# Designing a minibinder against a YhcH/YjgK/YiaL family protein

A lysine projects from a strand of this Lactobacillaceae YhcH/YjgK/YiaL family protein, placing a positive charge among acidic and hydrophobic neighbors. Nearby loops carry more lysines and an arginine. This mixed surface is the target for a helical minibinder of 92 residues.

Target sequence: MMLYATIKNIKKYHLLESKLKMVTDFLDNNDLESIEPGSLKIDGDNFFVNVLRYETQDEDKRSWESHDKYLDVHVLLDGTEGLEVTNTSEMNRVEYNDVKDKATLTGDPNVKLTLKPGEMLVCYPDDGHKTGIQVTDTPSNLKKFVFKVKL

Starting binder sequence: DEALDEAAEKIADYLGEDAYEYIEEIVEGMVEYADEHPDISAAALAQYVVKNVAPEVHEKIGLDDLVDSDDPEEVVMFYSAVRDAAEYLKAQ

In silico complex, binder last:
Amino acid sequence: MMLYATIKNIKKYHLLESKLKMVTDFLDNNDLESIEPGSLKIDGDNFFVNVLRYETQDEDKRSWESHDKYLDVHVLLDGTEGLEVTNTSEMNRVEYNDVKDKATLTGDPNVKLTLKPGEMLVCYPDDGHKTGIQVTDTPSNLKKFVFKVKL
Amino acid sequence: DEALDEAAEKIADYLGEDAYEYIEEIVEGMVEYADEHPDISAAALAQYVVKNVAPEVHEKIGLDDLVDSDDPEEVVMFYSAVRDAAEYLKAQ
């Protein structure tokens, strides 16, 4: 069960998912523009964030994935990003990398979103997702955080 | 020594068991370049080493799949594993 929200409003969902408090505390207490691209362990393997800058690509160049052990929280700070979500029960699981906790999936999109700056998407293990999709006439340069919260 | 083993473990945790045979060569390259450039930051050291690992080592451990990956999360996680190893070595 995915959650789509603004950063300003995500705190309203803490009762549904208490692990979101870790994410909102980080967002409130840090100068997000000062953080360089990379992977940052906030609380070891229990909570980390991938800080990303990359260009969107055509949908057929992007891969479907899910994560078994982590809540996957996408926060867009700049750019325009296409995202697609389908329940993993409707998808084919092709392989799983247990070191990286990444399942590769195939299937069709059920939900299509356009993520804008200040918006976020929370993906659970059952939320197969494809991200970084170009939805504008030219590629968009994305500035985003992907938080991983261990379940 | 223990410092080299710990640096190797940080890279191996990301790459998995298949890469252990070549990790020592990566760590030795890091040490050699850091000795030649004593003021280099850990981030710059990691970036140099990743880009300049010998082609045969690069191919054998599948680094091309990571460096040319369309998965930006895998790229930043790999780079950060190498940077963590470099930071550990510089603190010795």

All structures and outcomes here come from a structural model, so they are plausible predictions that no experiment has verified.

The strand lysine is Lys148, and in the starting design it forms a salt bridge with Glu73 on the binder's fourth helix. Along that helix, Pro72, Val76, Met77 and Ser80 lie against the target's strands. Binder Glu74, together with Asp70 and Asp71 in the preceding loop, meets the surrounding basic residues. Each round mutates the best binder so far, called the template.

1. Asp13 to Asn, Asp71 to Asn and Glu73 to Asp together score far below the starting design. In the template, Asp13 on the first helix grazes target Val99, Asp71 pairs with target Lys102, and Glu73 bonds to target Asn50 and Lys148. The mutant cannot be placed reliably, so its contacts are unknown. Neutralizing one interface acid while shortening another is a likely cause, although the mutations are not separated.

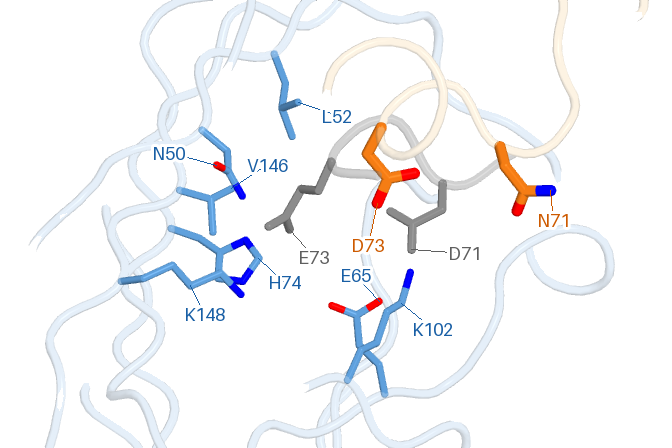
Glu73 to Asp and Asp71 to Asn, with old side chains in gray, new ones in orange, and target residues including Asn50, Lys102 and Lys148 in blue. The close-ups each come from a single predicted structure, whose polar contacts are dashed; the discussion ignores those that don't recur across predictions.

2. Ile23 to Ser, Ser80 to Thr and Ala91 to Ser come out ahead in the prediction, and all three enter the template. Like serine, Thr80 rests on target Ser39 and hydrogen bonds to its backbone. Positions 23 and 91, on the second and fourth helices, make no lasting target contact before or after. Threonine's extra methyl group may improve the fit, but the contacts do not reveal which mutation helps.

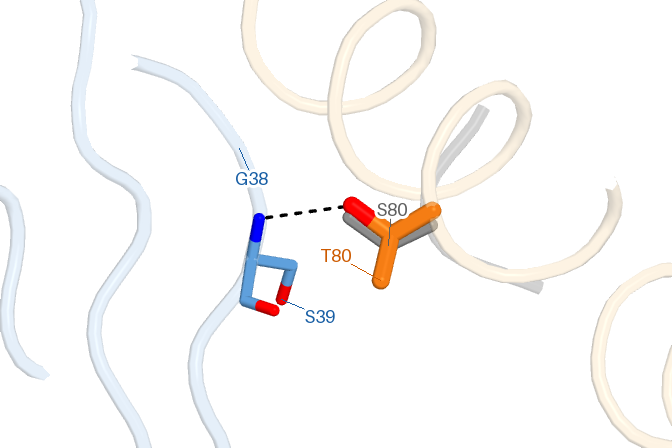
Ser80 to Thr beside target Gly38 and Ser39.

3. With Asp13 to Glu and Glu73 to Asp, predicted binding is weaker. Position 13 loses its faint contact with target Val99. Asp73 keeps the salt bridge to target Lys148 and still touches Asn50, but gives up the Asn50 hydrogen bond and the packing on Leu52 and Val146. Binder Asp70 gains a hydrogen bond to the backbone of target Ser63, and Asp71 settles against target Lys102. Aspartate, one methylene shorter than glutamate, appears to deliver the charge at 73 without filling the site.

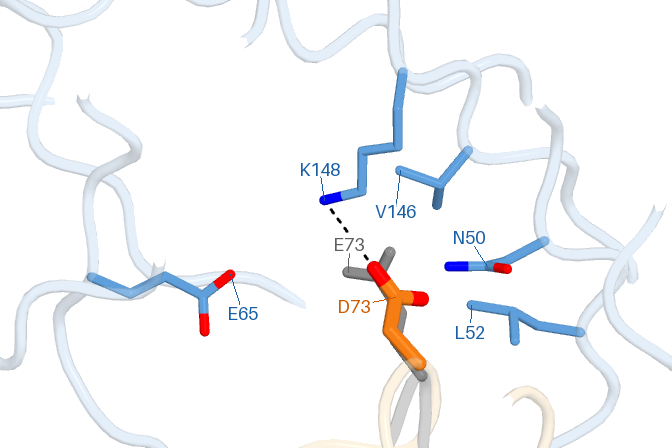
Glu73 to Asp among target Asn50, Leu52, Glu65, Val146 and Lys148.

4. Leu63 to Glu, Asp70 to Ser and Glu74 to Ile are predicted to diminish binding. Loop position 63 stops brushing target Pro37, and position 70 trades a hydrogen bond with target Ser63 for packing and a backbone hydrogen bond with Arg62. Ile74 only skims target Lys100, whereas glutamate forms salt bridges to Lys100 and Lys102. The binder also shifts, gaining some packing but separating its Glu73 from target Asn50 and its Tyr14 from target Lys100. The missing charge at 74 is one plausible contributor.

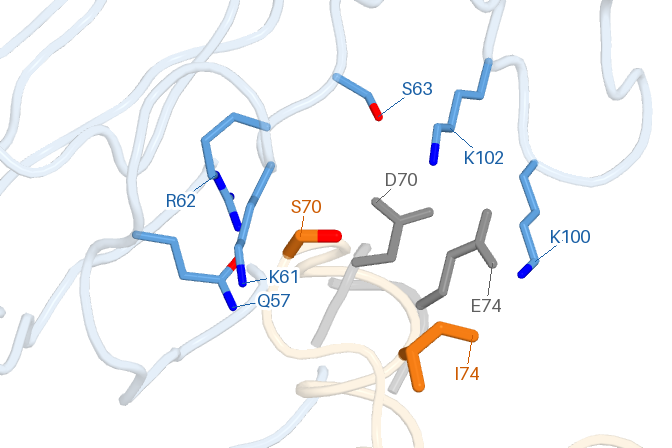
Asp70 to Ser and Glu74 to Ile, with target Arg62, Ser63, Lys100 and Lys102.

5. Asp68 to Asn, alone, scores below the template. The aspartate sits in the binder's loop and lightly touches target Gln57, while the asparagine has no steady partner. Elsewhere, binder Glu74 loses its salt bridge to target Lys100. Since the side chains are similar in size, the negative charge may help position this region near the target's lysines.

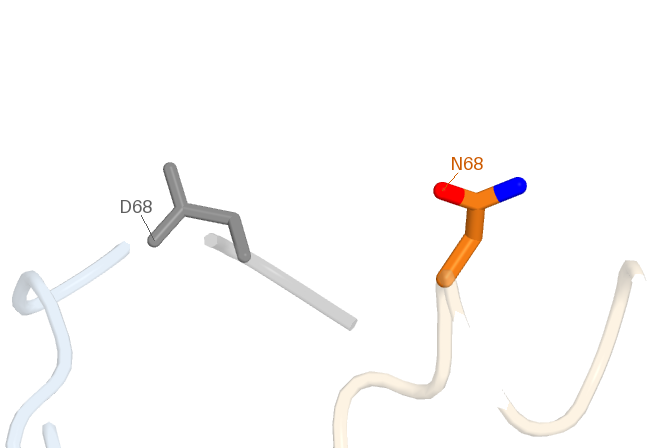
Asp68 to Asn, with the old binder overlaid on the new pose and no target residue near enough to draw.

6. A binder carrying Tyr79 to Phe is predicted to bind more weakly. The mutation removes only a hydroxyl group from the fourth helix, and neither ring makes consistent contact with the target. The interface therefore offers no explanation for the loss.

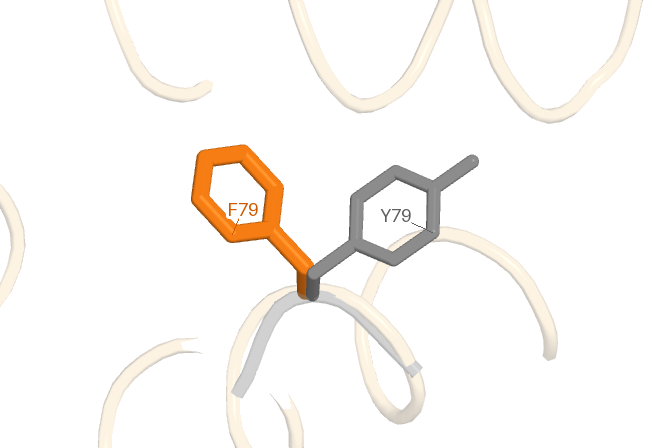
Tyr79 to Phe, with no target residue within drawing range.

7. Tyr14 to Asp, Asp68 to Asn and Glu74 to Met come out far behind in the prediction. In the template, Tyr14 on the first helix lies against target Lys100, while Glu74 pairs with that lysine and Lys102. Asp14 makes a backbone hydrogen bond to Lys100 instead. Binder Met74 and Met77 both touch this lysine, but neither can form a salt bridge. Asn68 is already unfavorable alone, and losing the aromatic ring and the acid at 74 probably adds to the cost.

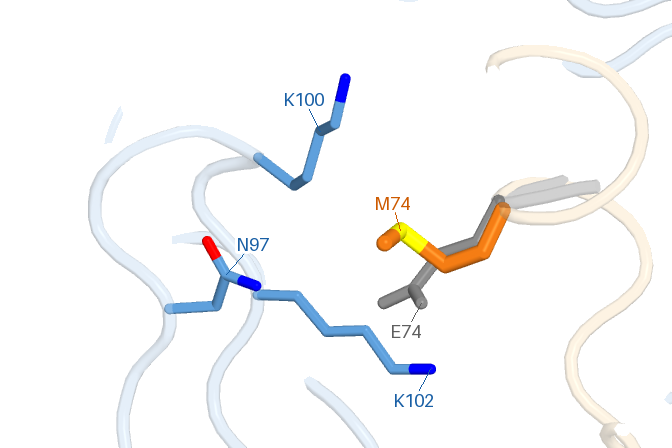
Glu74 to Met near target Asn97, Lys100 and Lys102.

8. Leu63 to Met is predicted to boost binding and is carried forward. The methionine has no stable target contact, lacking even leucine's light touch on target Pro37. Farther along the loop, however, binder Asp68 gains a salt bridge to target Lys102. The benefit may thus be indirect, with the flexible, unbranched side chain letting the loop settle differently.

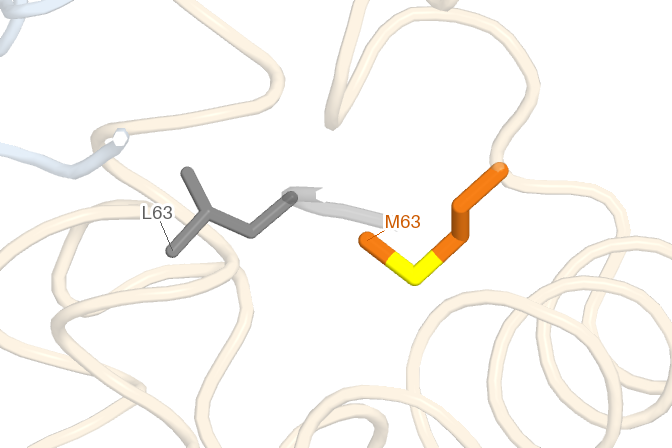
Leu63 to Met, with the old binder superimposed on the new pose and no target residue close enough to show.

9. Asp70 to Asn and Tyr79 to Trp leave predicted binding about the same, and the template is retained. Position 70 keeps its backbone hydrogen bond to target Arg62, an interaction that needs no side-chain charge. Trp79 lies against target Gly38, whereas tyrosine in this template just reaches Pro37. Either both mutations are nearly neutral or their effects cancel.

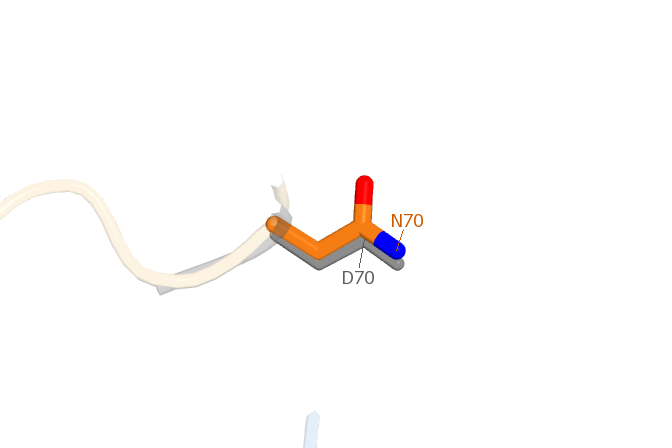
Asp70 to Asn, with no target residue near enough to appear.

10. The combination of Asp13 to Glu, Asp65 to Leu and Val76 to Met scores below the template. Position 13 still grazes target Val99, and binder loop position 65 stays out of contact. Val76 fits against target Gly38, Asn50 and Leu52, while the longer methionine exchanges Asn50 for Pro37. Binder Pro72 also loses its hold on target Leu52. A compact side chain at 76 may let the helix sit closer, though this round does not isolate it.

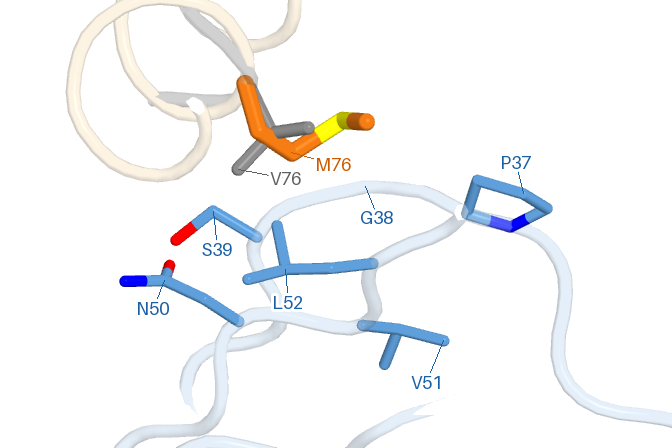
Val76 to Met against target Pro37, Gly38, Asn50 and Leu52.

11. Val76 to Asp makes predicted binding far weaker. Valine's packing on target Gly38, Asn50 and Leu52 gives way to a complex with no dependable arrangement. Aspartate is close to valine in size, but burying a carboxylate without a countercharge is costly. With round 10, this suggests that the position needs to be both compact and nonpolar.

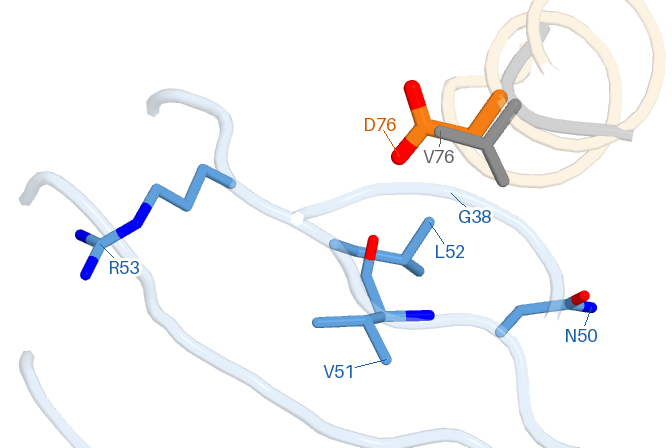
Val76 to Asp with target Gly38, Asn50, Val51, Leu52 and Arg53.

12. Met77 to Asp comes out behind in the prediction. Methionine covers target Phe48 and Asn50, whereas aspartate leaves both and hydrogen bonds to target Ser39. The new polar bond apparently cannot repay the lost packing against an aromatic ring. The penalty is smaller than for aspartate at 76, perhaps because the acid finds a partner here.

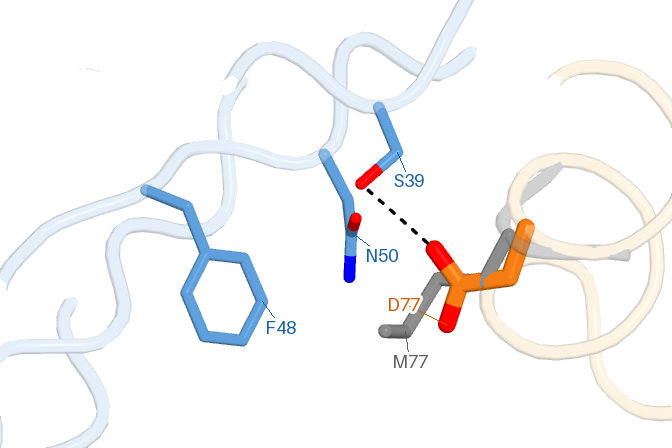
Met77 to Asp beside target Ser39, Phe48 and Asn50.

13. With Leu15 to Arg and Glu73 to Val, the design scores far below the template. Leu15, on the first helix, has only marginal contact with target Val99, while Glu73 engages target Asn50, Leu52, Val146 and Lys148. No trustworthy pose emerges for the mutant. Valine can supply neither the side-chain hydrogen bond nor the salt bridge, which makes it the likelier cause, although Arg15 could also disturb the binder's fold.

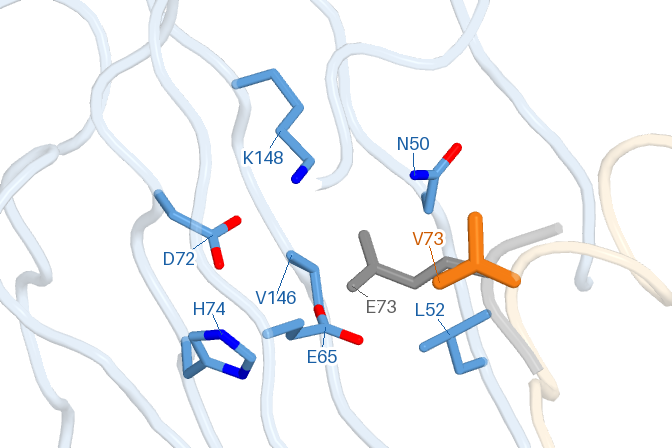
Glu73 to Val among target residues including Asn50, Leu52, Val146 and Lys148.

14. Asp13 to Glu, Asp70 to Met and Tyr79 to Phe are predicted to diminish binding greatly. Glu13 now packs against target Val99, but Met70 loses the backbone hydrogen bond to target Arg62, and Phe79 no longer reaches target Pro37. Binder Asp68 also loses its salt bridge to target Lys102, and Glu73 its packing on target Asn50. Phe79 is unfavorable in round 6, and a hydrophobic residue at 70 may compound this by unsettling the loop.

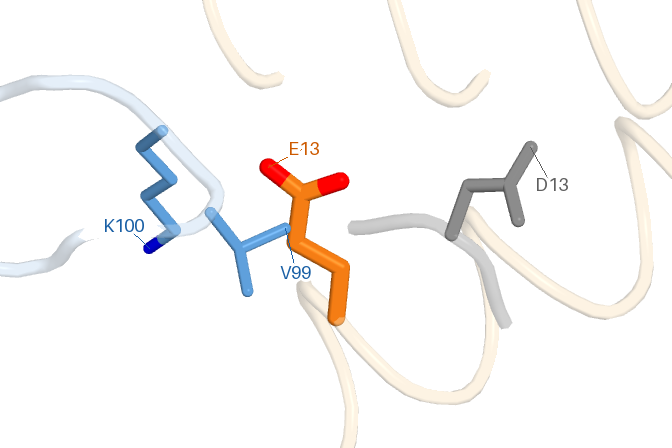
Asp13 to Glu near target Val99 and Lys100, with the old binder overlaid on the new pose.

15. The single mutation Glu73 to Gln comes out far behind in the prediction. Glutamine preserves the hydrogen bond to target Asn50 and the packing on Asn50, Leu52 and Val146, but not the salt bridge to Lys148. Binder Asp68 also loses its bridge to target Lys102, and Pro72 its packing on target Leu52. Removing the charge should relieve repulsion from target Glu65 and Asp72, so the pairing with Lys148 appears to outweigh that repulsion.

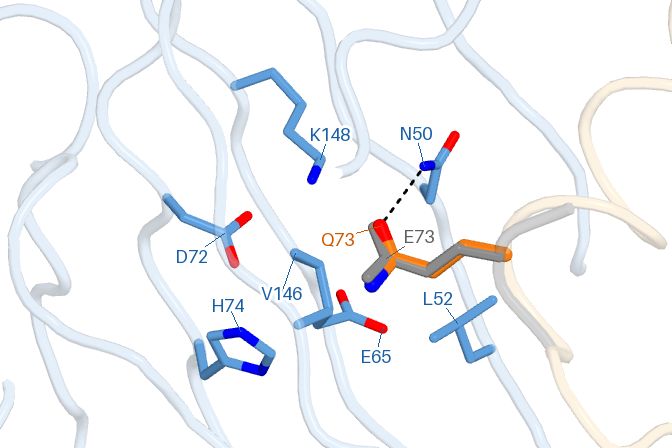
Glu73 to Gln with target Asn50, Leu52, Glu65, Asp72, Val146 and Lys148.

16. With Asp70 to Asn and Glu74 to Asp, the binder is predicted to bind more tightly, and it becomes the template. Asn70 maintains the backbone hydrogen bond to target Arg62. Asp74 keeps the packing and salt bridge with target Lys100 but releases Lys102, which still pairs with binder Asp68 and Asp71. A shorter acid devoted to Lys100 may suit this spot, but the contacts do not clearly explain the gain, and neither mutation is tested alone.

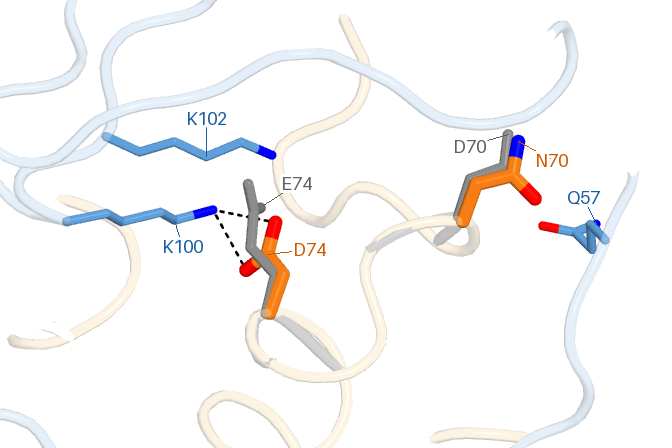
Glu74 to Asp and Asp70 to Asn, with target Gln57, Lys100 and Lys102.

17. After Asp71 to Lys, predicted binding is far weaker. The aspartate forms a salt bridge with target Lys102 while lying close to target Glu65. A lysine might in principle pair with that glutamate, yet the mutant has no reliable placement. As at position 73, attraction to a target lysine seems to matter more than repulsion from a neighboring acid.

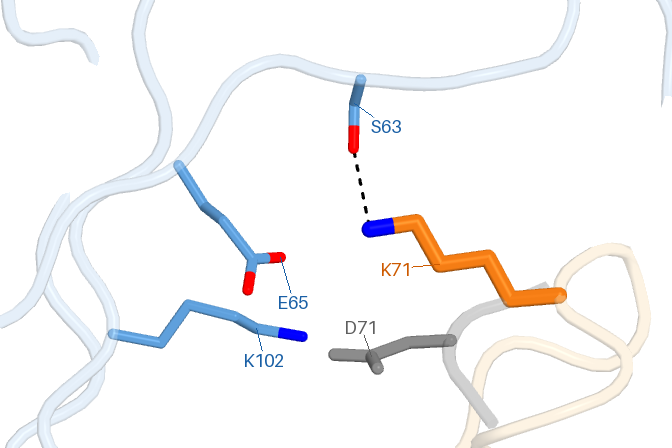
Asp71 to Lys near target Ser63, Glu65 and Lys102.

The best design is the template from round 16, which scores far above the start and has a confidently predicted interface. It carries Ile23 to Ser, Leu63 to Met, Asp70 to Asn, Glu74 to Asp, Ser80 to Thr and Ala91 to Ser.

Final binder sequence: DEALDEAAEKIADYLGEDAYEYSEEIVEGMVEYADEHPDISAAALAQYVVKNVAPEVHEKIGMDDLVDSNDPEDVVMFYTAVRDAAEYLKSQ

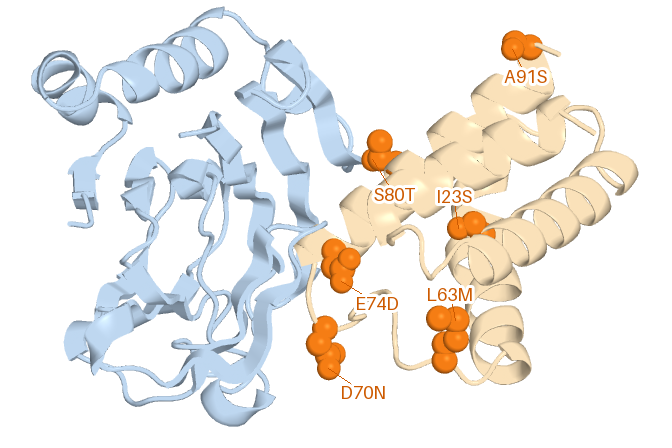
The whole final complex, with the target in pale blue, the binder in pale orange, and side chains that differ from the start as orange spheres.

Against this target, the predictions favor a helix anchored by glutamate at binder position 73, which has the charge to pair with target Lys148 and the length to engage Asn50, Leu52 and Val146. They also favor acids facing the other lysines: binder Asp68 and Asp71 for target Lys102, and Asp74 for target Lys100, against which binder Tyr14 also rests.

Along the strands, the preferred design places Pro72 on target Leu52 and Tyr54, a compact nonpolar Val76 on target Gly38, Asn50 and Leu52, a hydrophobic Met77 on target Phe48, and a small hydroxyl-bearing Thr80 at target Ser39. In the binder's loop, methionine is favored over leucine at 63, and either Asn or Asp at 70 preserves the backbone bond to target Arg62.

The predictions argue against neutralizing binder Glu73 or Asp68, reversing the charge at 71, putting aspartate at 76 or 77, and replacing Tyr79 with Phe. On the less direct evidence of combined mutations, they also disfavor shortening the acid at 73, lengthening the side chain at 76, and placing hydrophobic residues at 70 or 74.